# Mutating a minibinder against a DUF4279 domain-containing protein

The target was a DUF4279 domain-containing protein from Burkholderiaceae.

Target sequence: MGRLRKTMASIRIIGDDLHPDEITSLLRCTPTESQSKGDELVGKRDGRSRIAAFGRWSLKAPAQEPGNLDAQVAWLLTATTSDLDAWQSIAARYKVDLFCGLFMDQWNDGESISAASLLALGSRHIQLDLDIYGAAIGEPEGSSTISNVRL

Starting binder: MSEKYAMLKHFMHQEGVPLSQFDEAVKLMEEYEAEGVDFDNFDSIEETEAMKDLLDEVERIEAENR

All structures and mutational effects described here were computed rather than measured.

## Arginine in place of Leu28, tyrosine in place of Glu59

Binder Leu28, in helix 2, grazed target Arg45, while Glu59, in helix 3, rested against target Arg50. The double mutant scored about level with its parent, the starting design, which was retained. Arg28 found no steady partner and Tyr59 still lay against Arg50, so little had changed at either site.

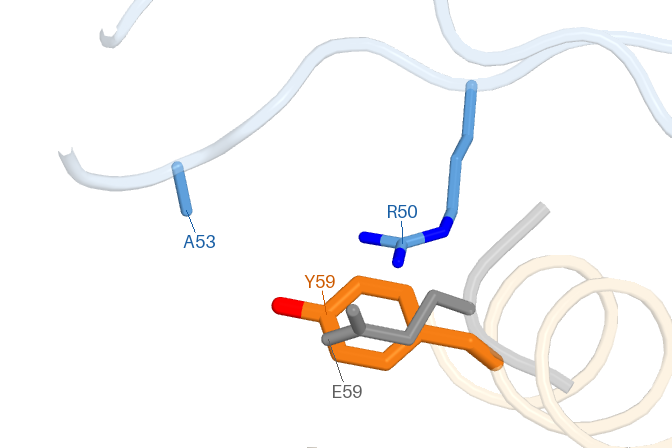
Tyrosine in place of Glu59 near target Arg50 and Ala53, with the old side chain gray, the new one orange and target residues blue. Throughout, dashed lines are the polar contacts of just the one model drawn; the text goes by what most predictions agree on, which may be fewer bonds.

## Glutamate in place of Lys52

Lys52, in binder helix 3, lay against target Glu33. Reversing its charge left predicted affinity essentially unchanged, and the parent was kept. Glu52 sat near the like-charged Glu33 without evident cost, suggesting that this pairing mattered little.

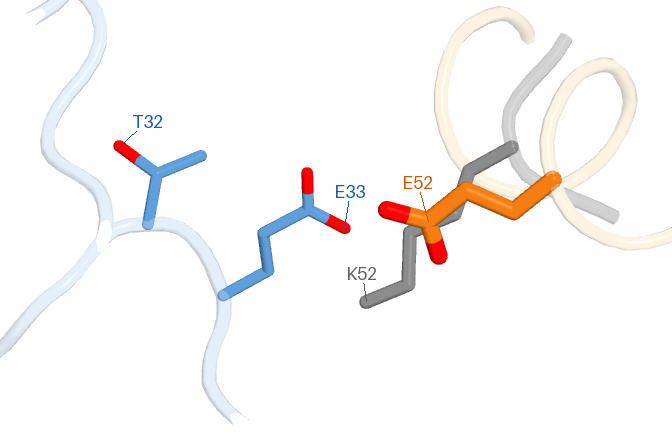
Glutamate in place of Lys52, with target Thr32 and Glu33.

## Aspartate in place of Glu31, valine in place of Glu59

Glu31, in binder helix 2, formed a salt bridge with target Arg45, and Glu59 touched target Arg50. The pair of mutations was computed to be neutral and was dropped. Neither shorter side chain held a target contact, but binder Glu49 and Asp53 gained contacts around target Gly43 and Lys44, perhaps compensating.

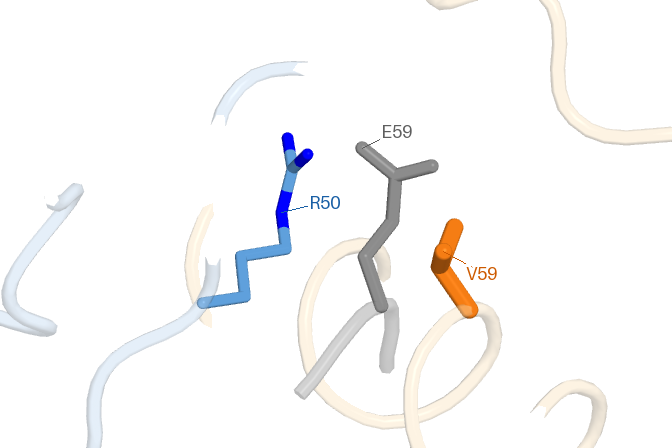
Valine in place of Glu59, with target Arg50.

## Phenylalanine in place of Glu35, lysine in place of Glu59

Glu35, in binder helix 2, also bridged to target Arg45, while Glu59 met target Arg50. This mutant scored far below the parent and was discarded. It could not be placed reliably on the target. Removing acids beside two arginines and adding a positive charge may have been costly, but neither mutation could be blamed individually.

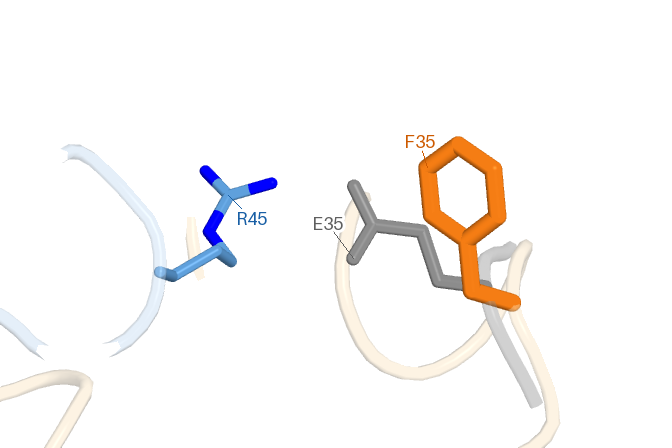
Phenylalanine in place of Glu35 near target Arg45, with the mutant overlaid on the parent's pose.

## Asparagine in place of His13, histidine in place of Glu15

In binder helix 1, His13 touched target Phe99 and hydrogen-bonded to Arg12, Asp131 and Tyr133. Its neighbor Glu15 bridged to target Arg56 but sat near the negative Glu33. The modelled interface improved, and this mutant became the parent.

Asn13 preserved the contacts with Phe99, Asp131 and Tyr133, while His15 lay against Arg56 and hydrogen-bonded to Glu33. Turning a repulsion into a hydrogen bond plausibly helped, although the two mutations were not tested separately.

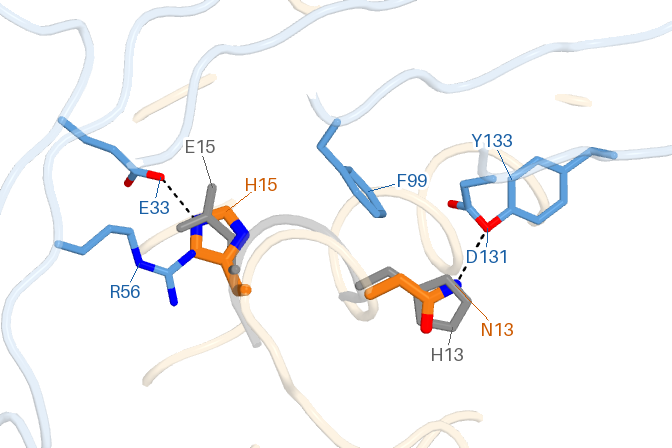
Asparagine in place of His13 and histidine in place of Glu15, with target Glu33, Arg56, Phe99, Asp131 and Tyr133.

## Lysine in place of Glu57

Glu57, in binder helix 3, paired with target Arg45 but was also close to the acidic Asp46. Predicted affinity hardly moved, so the parent stayed. Lys57 only brushed Asp46, and binder Glu31 also lost its bridge to Arg45. Relief of repulsion may have offset the lost attractions.

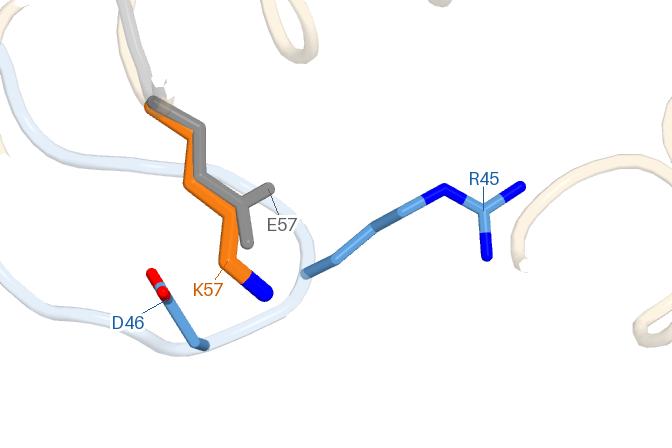
Lysine in place of Glu57, with target Arg45 and Asp46.

## Proline in place of Phe42

Phe42, in a binder loop, made a backbone hydrogen bond to target Lys60. The proline mutant was expected to be a much stronger binder and became the parent. Pro42 kept that bond and nestled against target Met8, while binder Thr48 gained a hydrogen bond to the same lysine. Proline restricts backbone motion, so it may have held the loop in a shape suited to this surface.

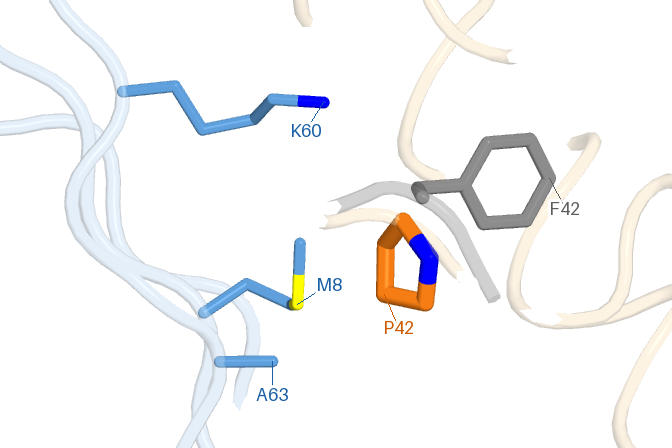
Proline in place of Phe42, with target Met8, Lys60 and Ala63.

## Methionine in place of Ser2

Ser2, at the binder's N-terminal end, had no lasting contact with the target. The mutant scored much like the parent and was set aside. Met2 found no partner either, so its larger nonpolar side chain apparently had nothing to contribute.

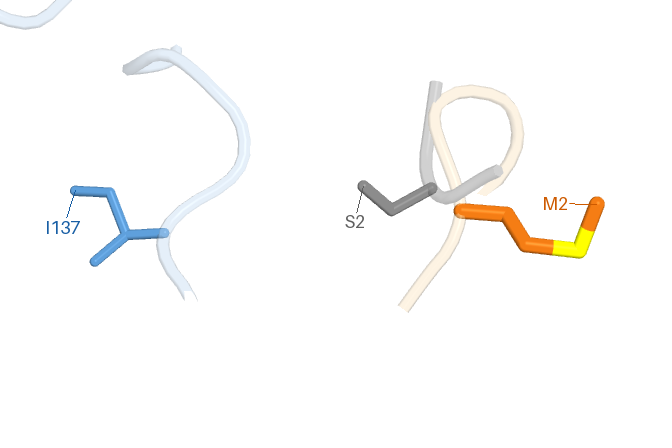
Methionine in place of Ser2, with target Ile137.

## Glutamine in place of Arg60

Arg60, in binder helix 3, bridged to target Asp46 and stretched along Arg48, Ser49 and Arg50. The mutation was computed to make little difference and was not kept. Gln60 touched only Arg50, but neighboring contacts shifted, possibly in compensation: binder Asp53 replaced Asp56 as the salt-bridge partner of Arg50, and Lys52 hydrogen-bonded to target Gln35.

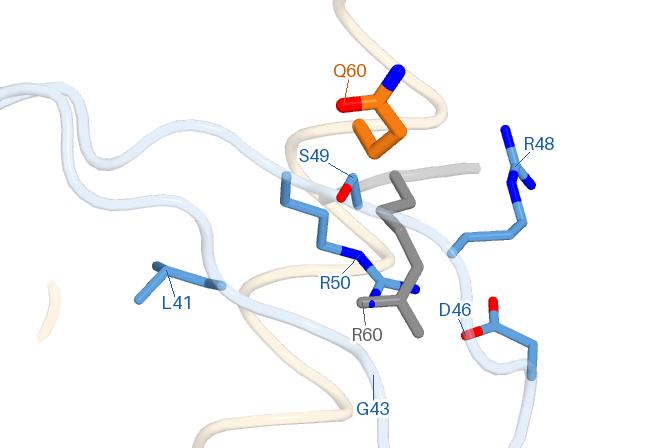
Glutamine in place of Arg60, with target Asp46, Arg48, Ser49 and Arg50.

## Lysine in place of Arg60

The same binder arginine, with its bridge to target Asp46, was next exchanged for another positive residue. Predicted affinity was lower, and arginine stayed. Lys60 of the binder still lay along target residues 48 to 50 but missed Asp46. Glutamine had lost that bridge harmlessly, so the trouble may have been an unpaired positive charge beside the target's arginines.

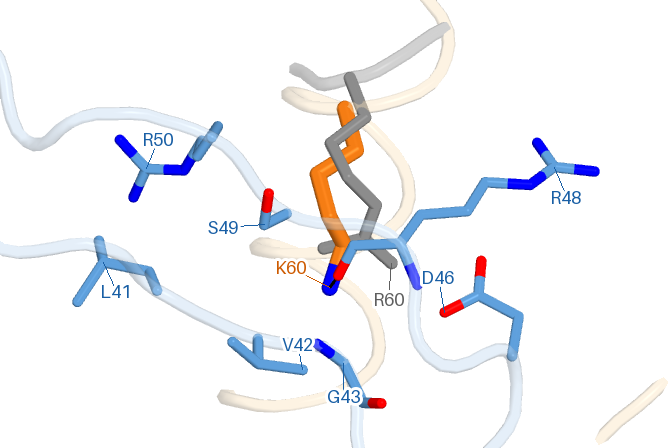
Lysine in place of Arg60, with target Asp46, Arg48, Ser49 and Arg50.

## Glutamate in place of Gln14

Gln14, in binder helix 1, hydrogen-bonded to target Ser10, made backbone hydrogen bonds with Arg12 and Arg56, and touched Phe99. The modelled interface was about as good as before, and the parent was retained. Glu14 traded the backbone bond with Arg56 for a salt bridge, apparently an even exchange.

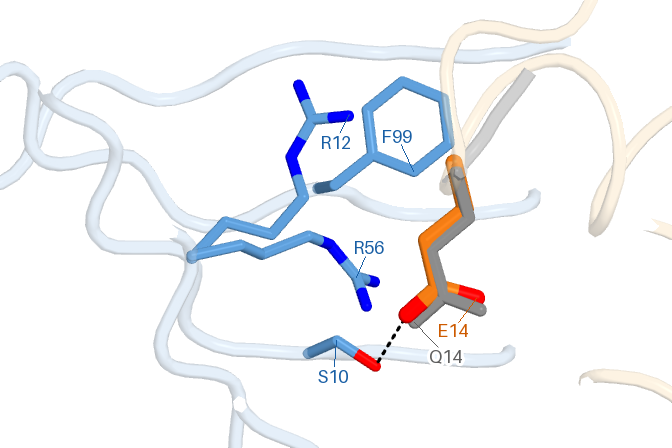
Glutamate in place of Gln14, with target Ser10, Arg12, Arg56 and Phe99.

## Aspartate in place of Gln14

Binder Gln14, lying among target Ser10, Arg12, Arg56 and Phe99, was then replaced by the shorter acid. This mutation was computed to be favorable and was carried forward. Asp14 gave up Ser10 but bridged to both arginines while preserving the backbone bonds and the Phe99 contact. Since glutamate had brought no gain, the position of the charge probably mattered as much as its sign.

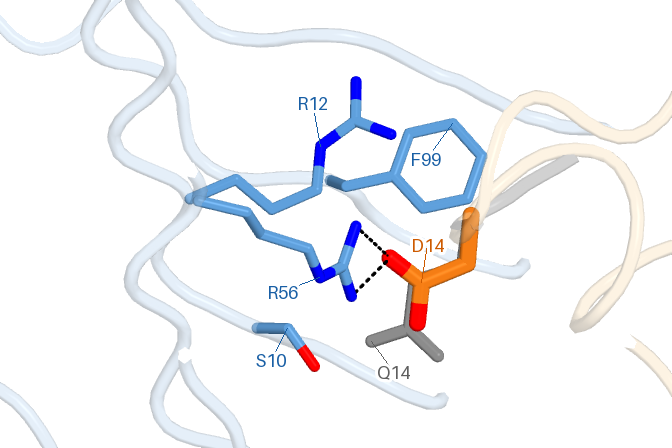
Aspartate in place of Gln14, with target Ser10, Arg12, Arg56 and Phe99.

## Asparagine in place of Asp56, tyrosine in place of Glu57

In binder helix 3, Asp56 touched target Leu41 and bridged to Arg50, while Glu57 bridged to target Arg45. The modelled interface deteriorated sharply, and the mutant was rejected.

Asn56 hydrogen-bonded to Arg50 and the Leu41 backbone, and Tyr57 leaned on target Arg48. Both salt bridges vanished, as did that of binder Glu31, and helix 1 lost contacts with target Met8 and Phe99. Earlier mutants had tolerated losing either residue's bridge, so the combined loss or the wider disturbance may have been responsible.

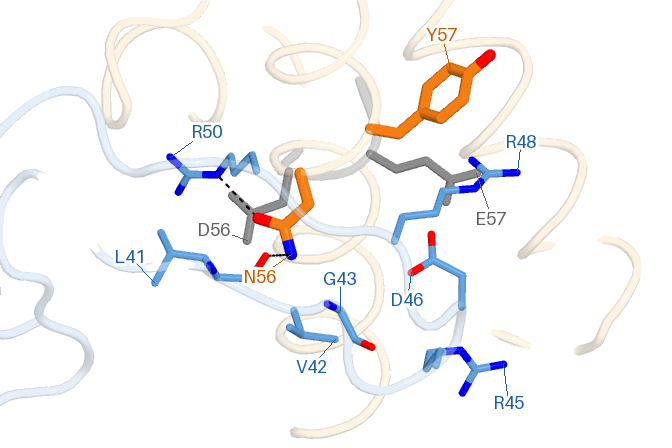
Asparagine in place of Asp56 and tyrosine in place of Glu57, with target Leu41, Arg45, Asp46, Arg48 and Arg50.

## Lysine in place of Ala6

Ala6, in binder helix 1, sat against target Phe103 and Tyr133. The mutant scored on a par with the parent, which was kept. The new lysine maintained both contacts and hydrogen-bonded to the backbone of target Gly134, while binder Glu3 lost packing against target Arg5. The site evidently had room for a longer side chain without rewarding it.

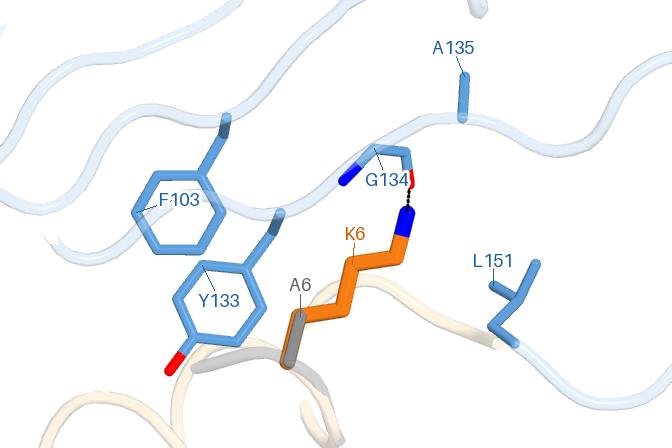
Lysine in place of Ala6, with target Phe103, Tyr133 and Gly134.

## Lysine in place of Arg60, alongside Asp14

In the parent now carrying Asp14, binder Arg60 still bridged to target Asp46 and ran along residues 48 to 50. The lysine mutant was expected to be a much weaker binder and was discarded. The new side chain touched only Arg48, and binder Thr48 lost its hydrogen bond to target Lys60. An unpaired charge was again a possible cause, here with more contacts lost.

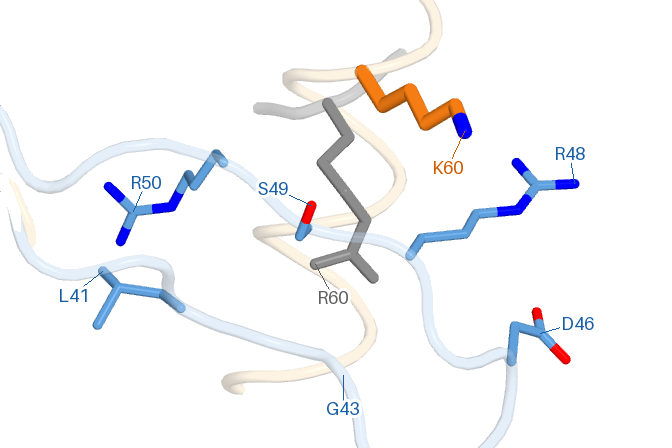
Lysine in place of Arg60, with target Asp46, Arg48, Ser49 and Arg50.

## Histidine in place of Glu31

Binder Glu31 formed a salt bridge with target Arg45. Its replacement was computed to be strongly unfavorable, and the parent stood. His31 made no stable target contact, binder Phe11 and Pro42 both left target Met8, and Thr48 lost target Lys60. The earlier Asp31 mutant had lost the same bridge without penalty, so these more distant losses were the likelier cause, though the contacts did not reveal why they occurred.

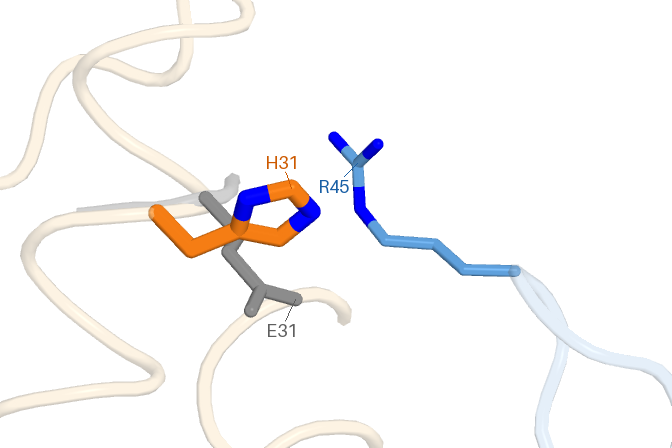
Histidine in place of Glu31, with target Arg45.

## What the predictions favor against this target

The best design carried Asn13, Asp14, His15 and Pro42. It scored far above the starting design, and its interface was modelled with confidence.

Final binder: MSEKYAMLKHFMNDHGVPLSQFDEAVKLMEEYEAEGVDFDNPDSIEETEAMKDLLDEVERIEAENR

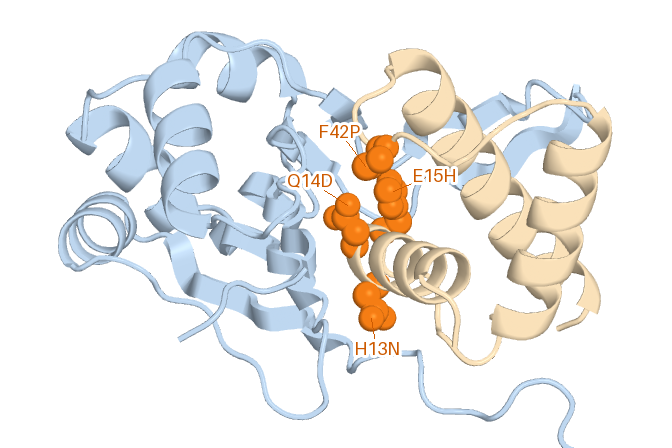
The final complex, with the target pale blue, the binder pale orange and side chains that differ from the start as orange spheres.

The predictions favored a binder whose first helix covered the target's nonpolar strand residues Met8, Phe99, Phe103 and Tyr133, here through Ala6, Met7, His10 and Phe11. At that helix's end, they favored aspartate at binder position 14, between target Arg12 and Arg56, over glutamine or glutamate. They also favored the pairing of Asn13, bonded to target Asp131 and Tyr133, with His15, bonded to target Glu33. Proline at binder position 42, beside target Met8 and Lys60, gave the largest predicted gain.

The target's basic stretch from Lys44 to Arg50 was best met by a largely acidic face, including binder positions 31, 35, 56 and 57, although individual salt bridges were often dispensable. Arginine or glutamine suited binder position 60, while positions 2, 6 and 52 tolerated the replacements tried. The predictions argued against lysine at position 60, histidine at position 31, and the combinations of Phe35 with Lys59 and Asn56 with Tyr57.